Researcher: A glutamate sits among the hydrophobic strand residues of this site on UbiE, an archaeal ubiquinone/menaquinone biosynthesis C-methyltransferase.

The target sequence is: MGEYIKKGLDKKRYDKAAARYDIFESPMELVFFSKWRKRLFGRIKGEYILDVGIGTGKNIPHYGKGRFIGVDISIKMLEKAKKRAEKLEKKVELIQCDAEALPFKSKVFDAVVSTYVFCSVENPVRGIRELYRILKPGDRVYFLEHMRCESETGGVILDALNPLVRVFGPEINRRTVKNIEEGGFRVVKENWLLTSVFRFIIAEKQKFSGNFTV

The starting nanobody is: EVQLVESGGGLVQPGGSLRLSCAASGFDFDQYMMSWVRQAPGKGLEWVATIGFLPIVEYYVDSVKGRFTISRDNAKKSLYLQMNSLRAEDTAVYYCARHKSLITPLRGPIPHGHRGQGTLVTVSS

How do they meet?

Modeller: Every structure and outcome here is a computed prediction, untested by experiment. Numbering runs sequentially along each chain, with no antibody scheme. That glutamate, target E93, makes backbone hydrogen bonds with the binder's CDR2 loop, while CDR3 pairs with the backbone of target L94 and Q96.

Researcher: What do the binder mutations F53W and I56L do together?

Modeller: In CDR2, F53 lies against target E93, and I56 against target Y48, I69 and F109. Predicted affinity is lower than for the starting design, which remains the incumbent. The mutant has no reliable placement, and neither mutation can be blamed alone.

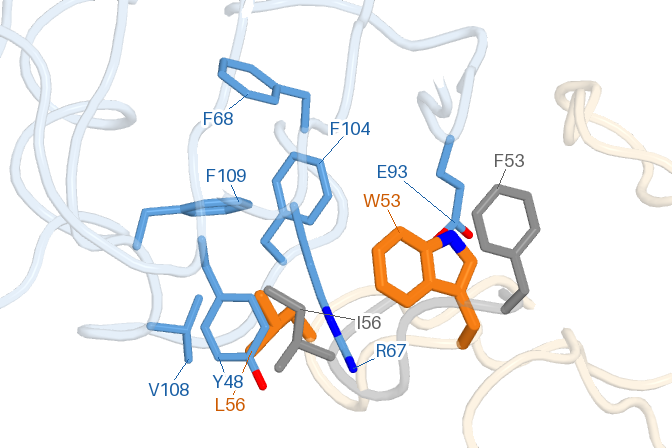
F53W and I56L near target Y48, E93 and F109, with old side chains gray, new ones orange and target residues blue. Only one of the repeated predictions is pictured each time, with dashes for its possible hydrogen bonds; the description keeps to bonds found in a majority of the models.

Researcher: And V57M?

Modeller: V57 in CDR2 touches target I69, E93, I95 and F104. The mutation is predicted to destabilize the complex. The binding geometry becomes uncertain; perhaps flexible methionine settles poorly on this patch.

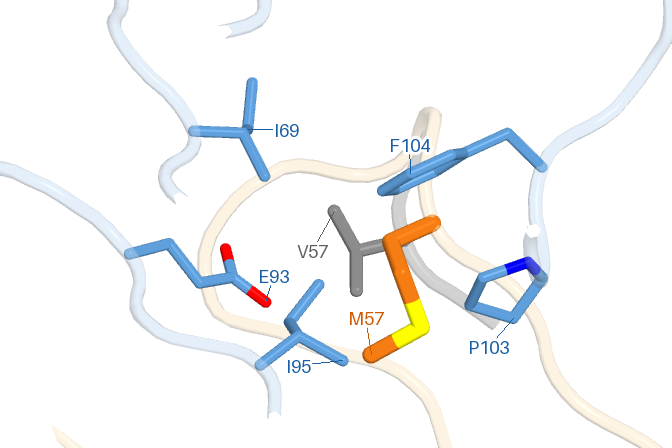
V57M beside target I69, E93, I95 and F104.

Researcher: What about L54F?

Modeller: L54 in CDR2 rests on target R67 and I69, with a backbone hydrogen bond to E93. Predicted affinity is higher, making this mutant the incumbent. Phenylalanine keeps those contacts and adds packing against target Y48, K91 and E93. The ring's wider coverage probably outweighs a lost salt bridge between binder E58 and target K105.

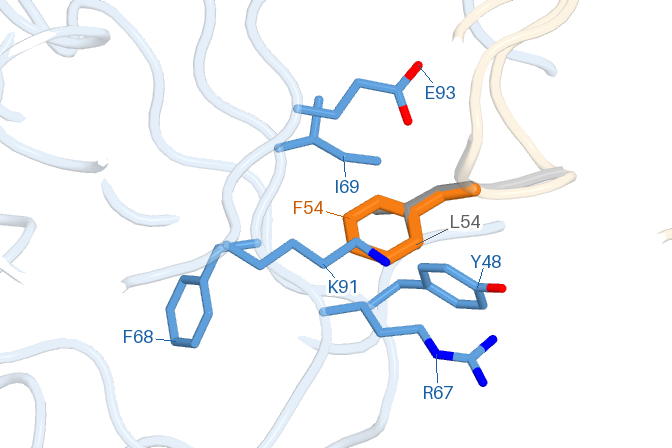
L54F among target Y48, R67, I69, K91 and E93.

Researcher: How does F53W fare with T104L?

Modeller: F53 now touches target K91 and E93; T104 in CDR3 pairs with target L94 and Q96 and leans on I95. Predicted affinity is essentially unchanged, so the incumbent stays. Tryptophan adds target V92. Leucine preserves threonine's contacts, presumably because those hydrogen bonds use only the backbone.

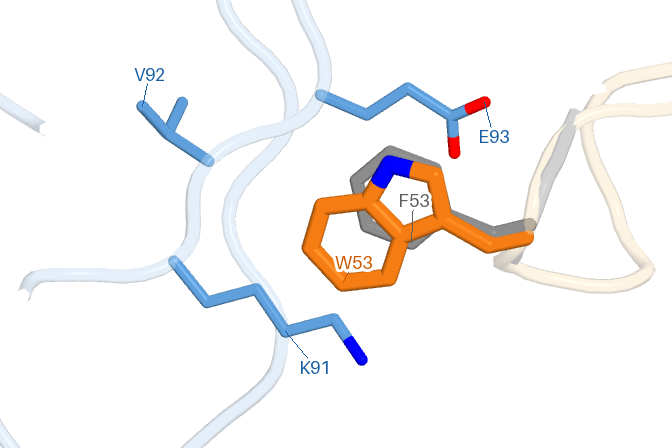
F53W beside target K91, V92 and E93.

Researcher: And L102S with R107E?

Modeller: In CDR3, L102 only grazes target K82 and L94, and R107 has no lasting contact. The pair is computed to be favorable and is carried forward. S102 grazes the same residues and E107 finds no consistent partner, so the contacts do not explain the gain.

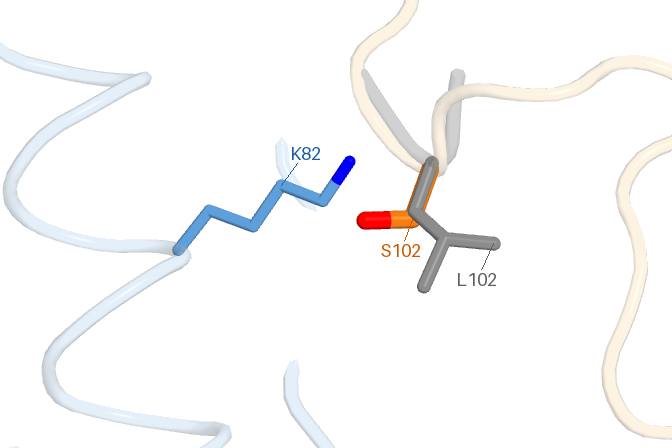
L102S near target K82.

Researcher: What does I56F do?

Modeller: I56 sits against target Y48, I69 and F109. Predicted affinity is much lower, and isoleucine stays. No dependable bound arrangement emerges, suggesting that the ring's shape is unsuited to this hydrophobic spot.

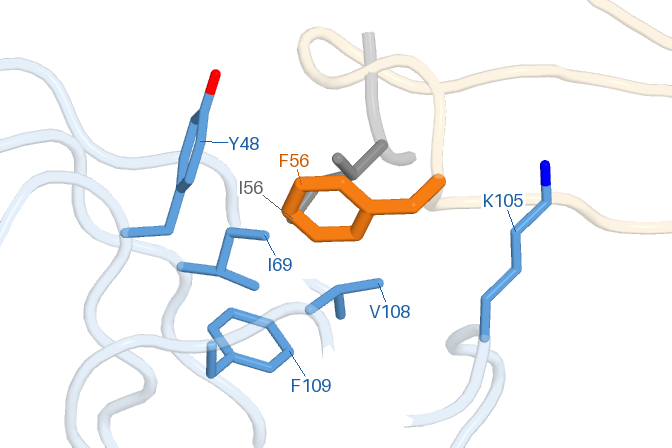
I56F among target Y48, I69 and F109.

Researcher: What about F53W alone?

Modeller: F53 contacts target K91 and E93. The mutation is computed to be roughly neutral and is not kept. Tryptophan again reaches target V92, and binder E107 meets target Y4, but the extra contact apparently adds little.

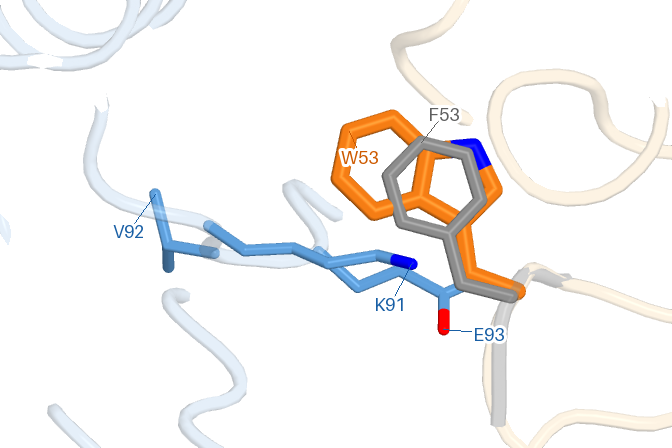
F53W with target K91, V92 and E93.

Researcher: And D30N, I103L and P105M together?

Modeller: D30 in CDR1 brushes target K91. In CDR3, I103 lies on target L78, E79, K82 and L94, while P105 skims target Q96. The combination is predicted to destabilize the complex greatly and is dropped. The binder cannot be placed with confidence. Altered packing on the target helix or a loop loosened by losing proline could be responsible, but no mutation is isolated.

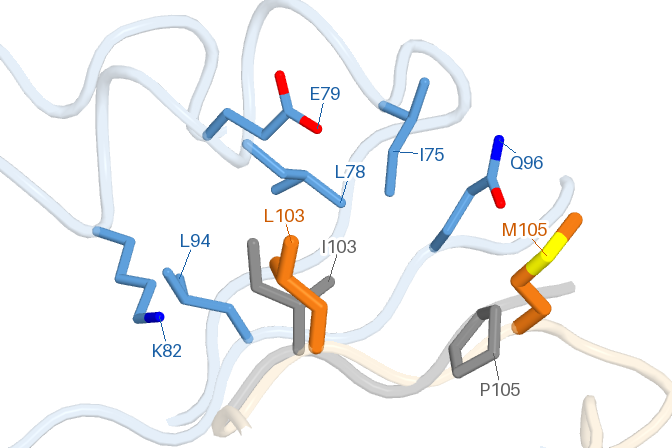
I103L and P105M near target L78, E79, K82, L94 and Q96.

Researcher: How about P55L?

Modeller: P55 in CDR2 makes slight contact with target Y48 and R67. The change is computed to be strongly unfavorable, so proline remains. Leucine finds no regular partner and binder V57 loses target I69, despite new hydrogen bonds elsewhere. Proline's restricted backbone may hold the loop in shape.

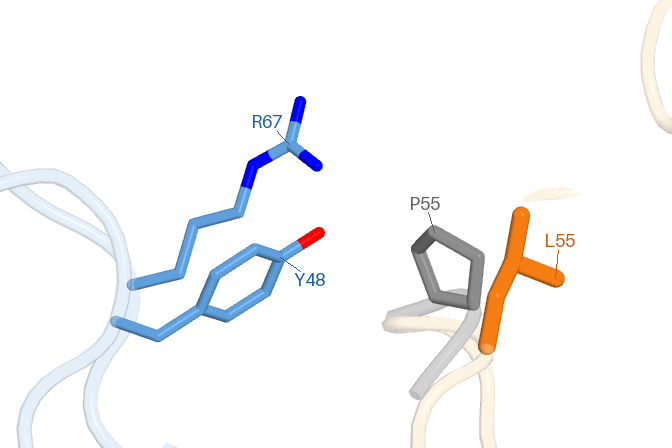
P55L beside target Y48 and R67.

Researcher: What happens with P55T, I103M and P105Q?

Modeller: P55 lightly touches target Y48 and R67, P105 brushes target Q96, and I103 rests on target L78, E79, K82 and L94. Predicted affinity is lower, and the incumbent stands. T55 makes no persistent contact, M103 trades target K82 for I75, and Q105 also reaches I75. Binder I56 and V57 lose some packing, and L106 loses its hydrogen bond to target Q96. Removing both prolines may shift the loops, though the effects cannot be separated.

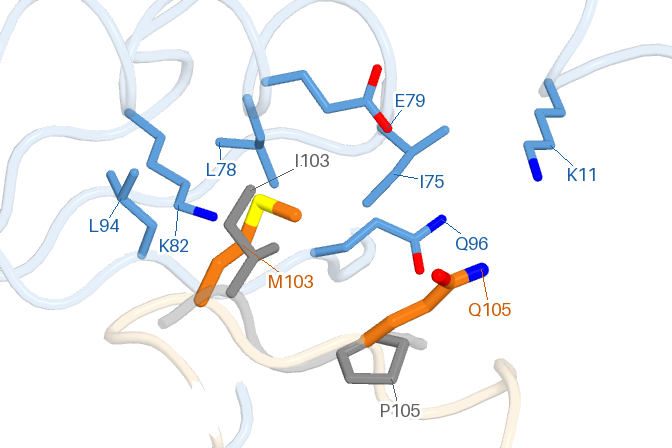
I103M and P105Q near target I75, L78, E79, K82 and L94.

Researcher: And Y59F?

Modeller: Y59 in CDR2 covers target I95 and P103. The mutation is predicted to stabilize the complex and joins the incumbent. Phenylalanine touches the same residues, so this nonpolar patch probably prefers a ring without a hydroxyl, which is costly to remove from water.

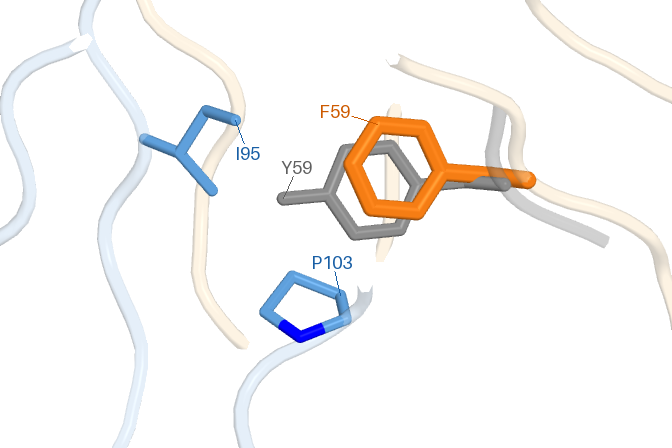
Y59F beside target I95 and P103.

Researcher: What about V57W, P105S and L106P?

Modeller: V57 contacts target I69, E93 and I95, and P105 grazes target Q96. L106 in CDR3 touches target I73, Q96 and C97, with a backbone hydrogen bond to Q96. Predicted affinity is higher, and all three are carried forward.

W57 hydrogen-bonds to target E93 and lies against E93, I95 and F104. S105 skims target I95 and Q96, while P106 rests on target P103. Binder S102 gains backbone pairing with target L94, and P55 replaces F54 against target Y48. Tryptophan plausibly suits this mixed surface by offering both an NH donor and a broad hydrophobic face, but it cannot take sole credit.

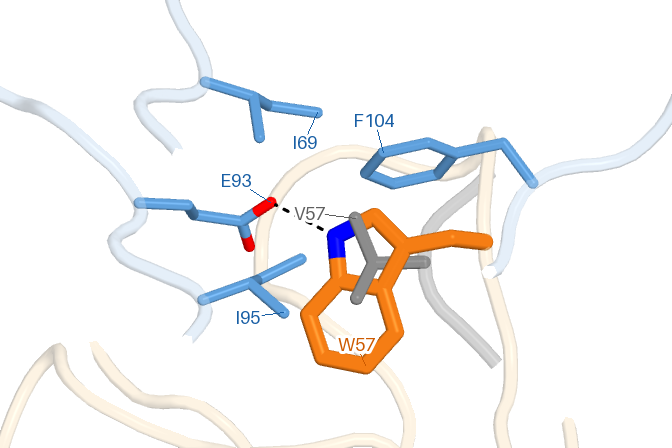
V57W among target I69, E93, I95 and F104.

Researcher: What does F59Y do in this background?

Modeller: F59 lies on target I95 and P103. With tyrosine restored, predicted affinity is far lower, so phenylalanine stays. Y59 holds no consistent contact, and binder F53, P55 and P106 each lose packing. This supports the inference that the hydroxyl is poorly accommodated.

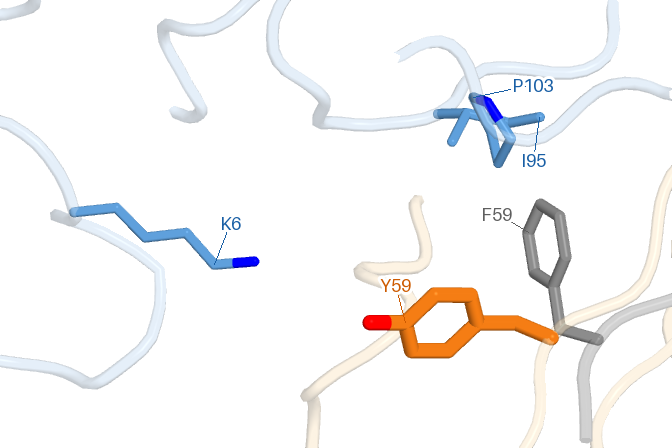
F59Y near target K6, I95 and P103.

Researcher: And I56L by itself?

Modeller: I56 still meets target Y48, I69 and F109. The mutation is computed to be highly unfavorable and is discarded. Leucine touches the same residues, but its neighbors shift: F53 loses target V92, F54 trades target K91 for Y48, and P55 loses Y48. Given I56F as well, isoleucine's branching next to the backbone seems important for seating the loop.

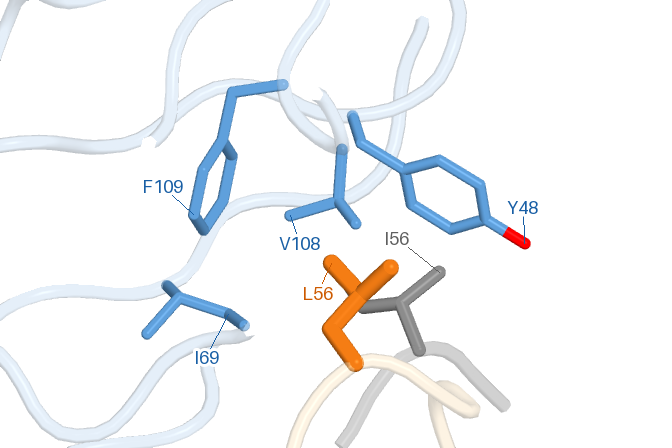
I56L among target Y48, I69 and F109.

Researcher: How does T104H fare?

Modeller: T104 pairs with the backbone of target L94 and Q96. Histidine is predicted to destabilize the complex, leaving the incumbent in place. The pairing survives and binder S105 gains a hydrogen bond to target Q96, but binder F53, P55 and P106 lose packing. Since leucine appears tolerated in an earlier background, histidine's particular shape or polarity may be at fault.

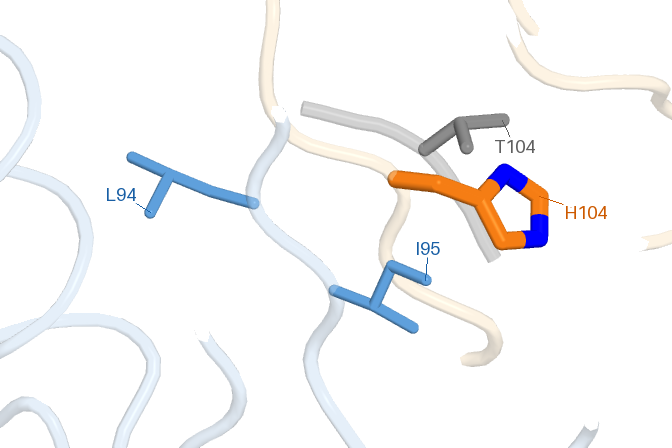
T104H beside target L94 and I95.

Researcher: And G52P?

Modeller: G52 in CDR2 only just reaches target E93. Predicted affinity is much lower, and glycine is retained. The mutant lacks a trustworthy pose; proline may forbid the conformation that lets binder F53 and F54 hydrogen-bond to E93.

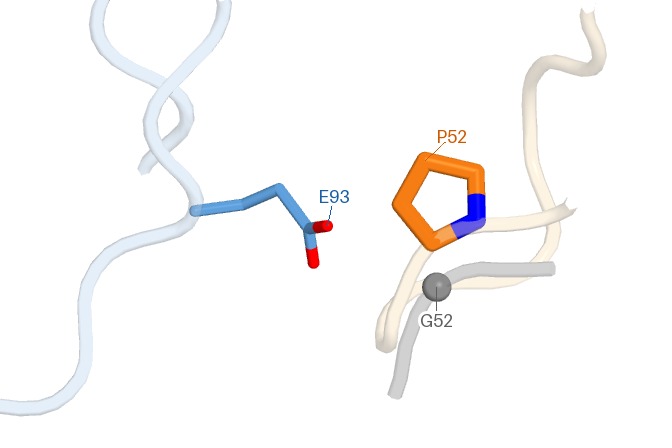
G52P near target E93.

Researcher: Which design is best overall?

Modeller: The incumbent carrying L54F, V57W, Y59F, L102S, P105S, L106P and R107E. Its predicted affinity is far higher than the starting design's, and its interface is modelled with confidence.

Its sequence is: EVQLVESGGGLVQPGGSLRLSCAASGFDFDQYMMSWVRQAPGKGLEWVATIGFFPIWEFYVDSVKGRFTISRDNAKKSLYLQMNSLRAEDTAVYYCARHKSSITSPEGPIPHGHRGQGTLVTVSS

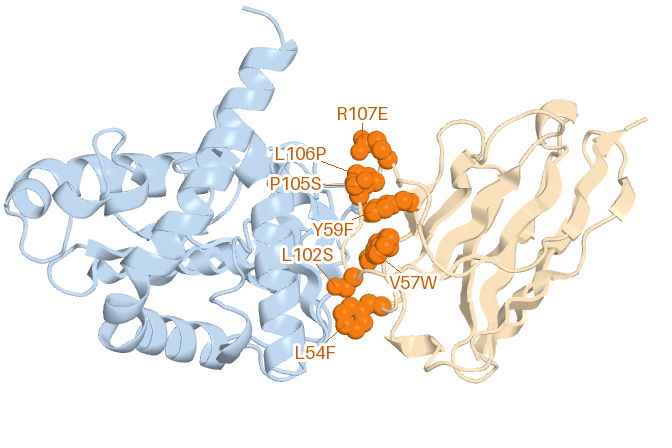
The final complex, with the target pale blue, the binder pale orange and side chains that differ from the start as orange spheres.

Researcher: What does this target want from a binder?

Modeller: The predictions favor a hydrophobic, aromatic CDR2 across the target's strands. That means phenylalanine at 54 over target R67, I69 and K91, isoleucine at 56 against target Y48, I69 and F109, and a hydroxyl-free ring at 59 on target I95 and P103. Binder position 53 accepts phenylalanine or tryptophan. Target E93 takes backbone hydrogen bonds from this loop and a further bond from W57, a residue favored as part of a combination.

In CDR3, the favored design pairs the backbones of S102 and T104 with the target strand at L94 and Q96, and sets the aliphatic I103 against the neighboring helix.

The predictions argue against binder proline at 52, leucine at 55, leucine or phenylalanine at 56, methionine at 57, tyrosine at 59 and histidine at 104. Replacing I103 also looks risky, although that evidence comes only from combined mutations.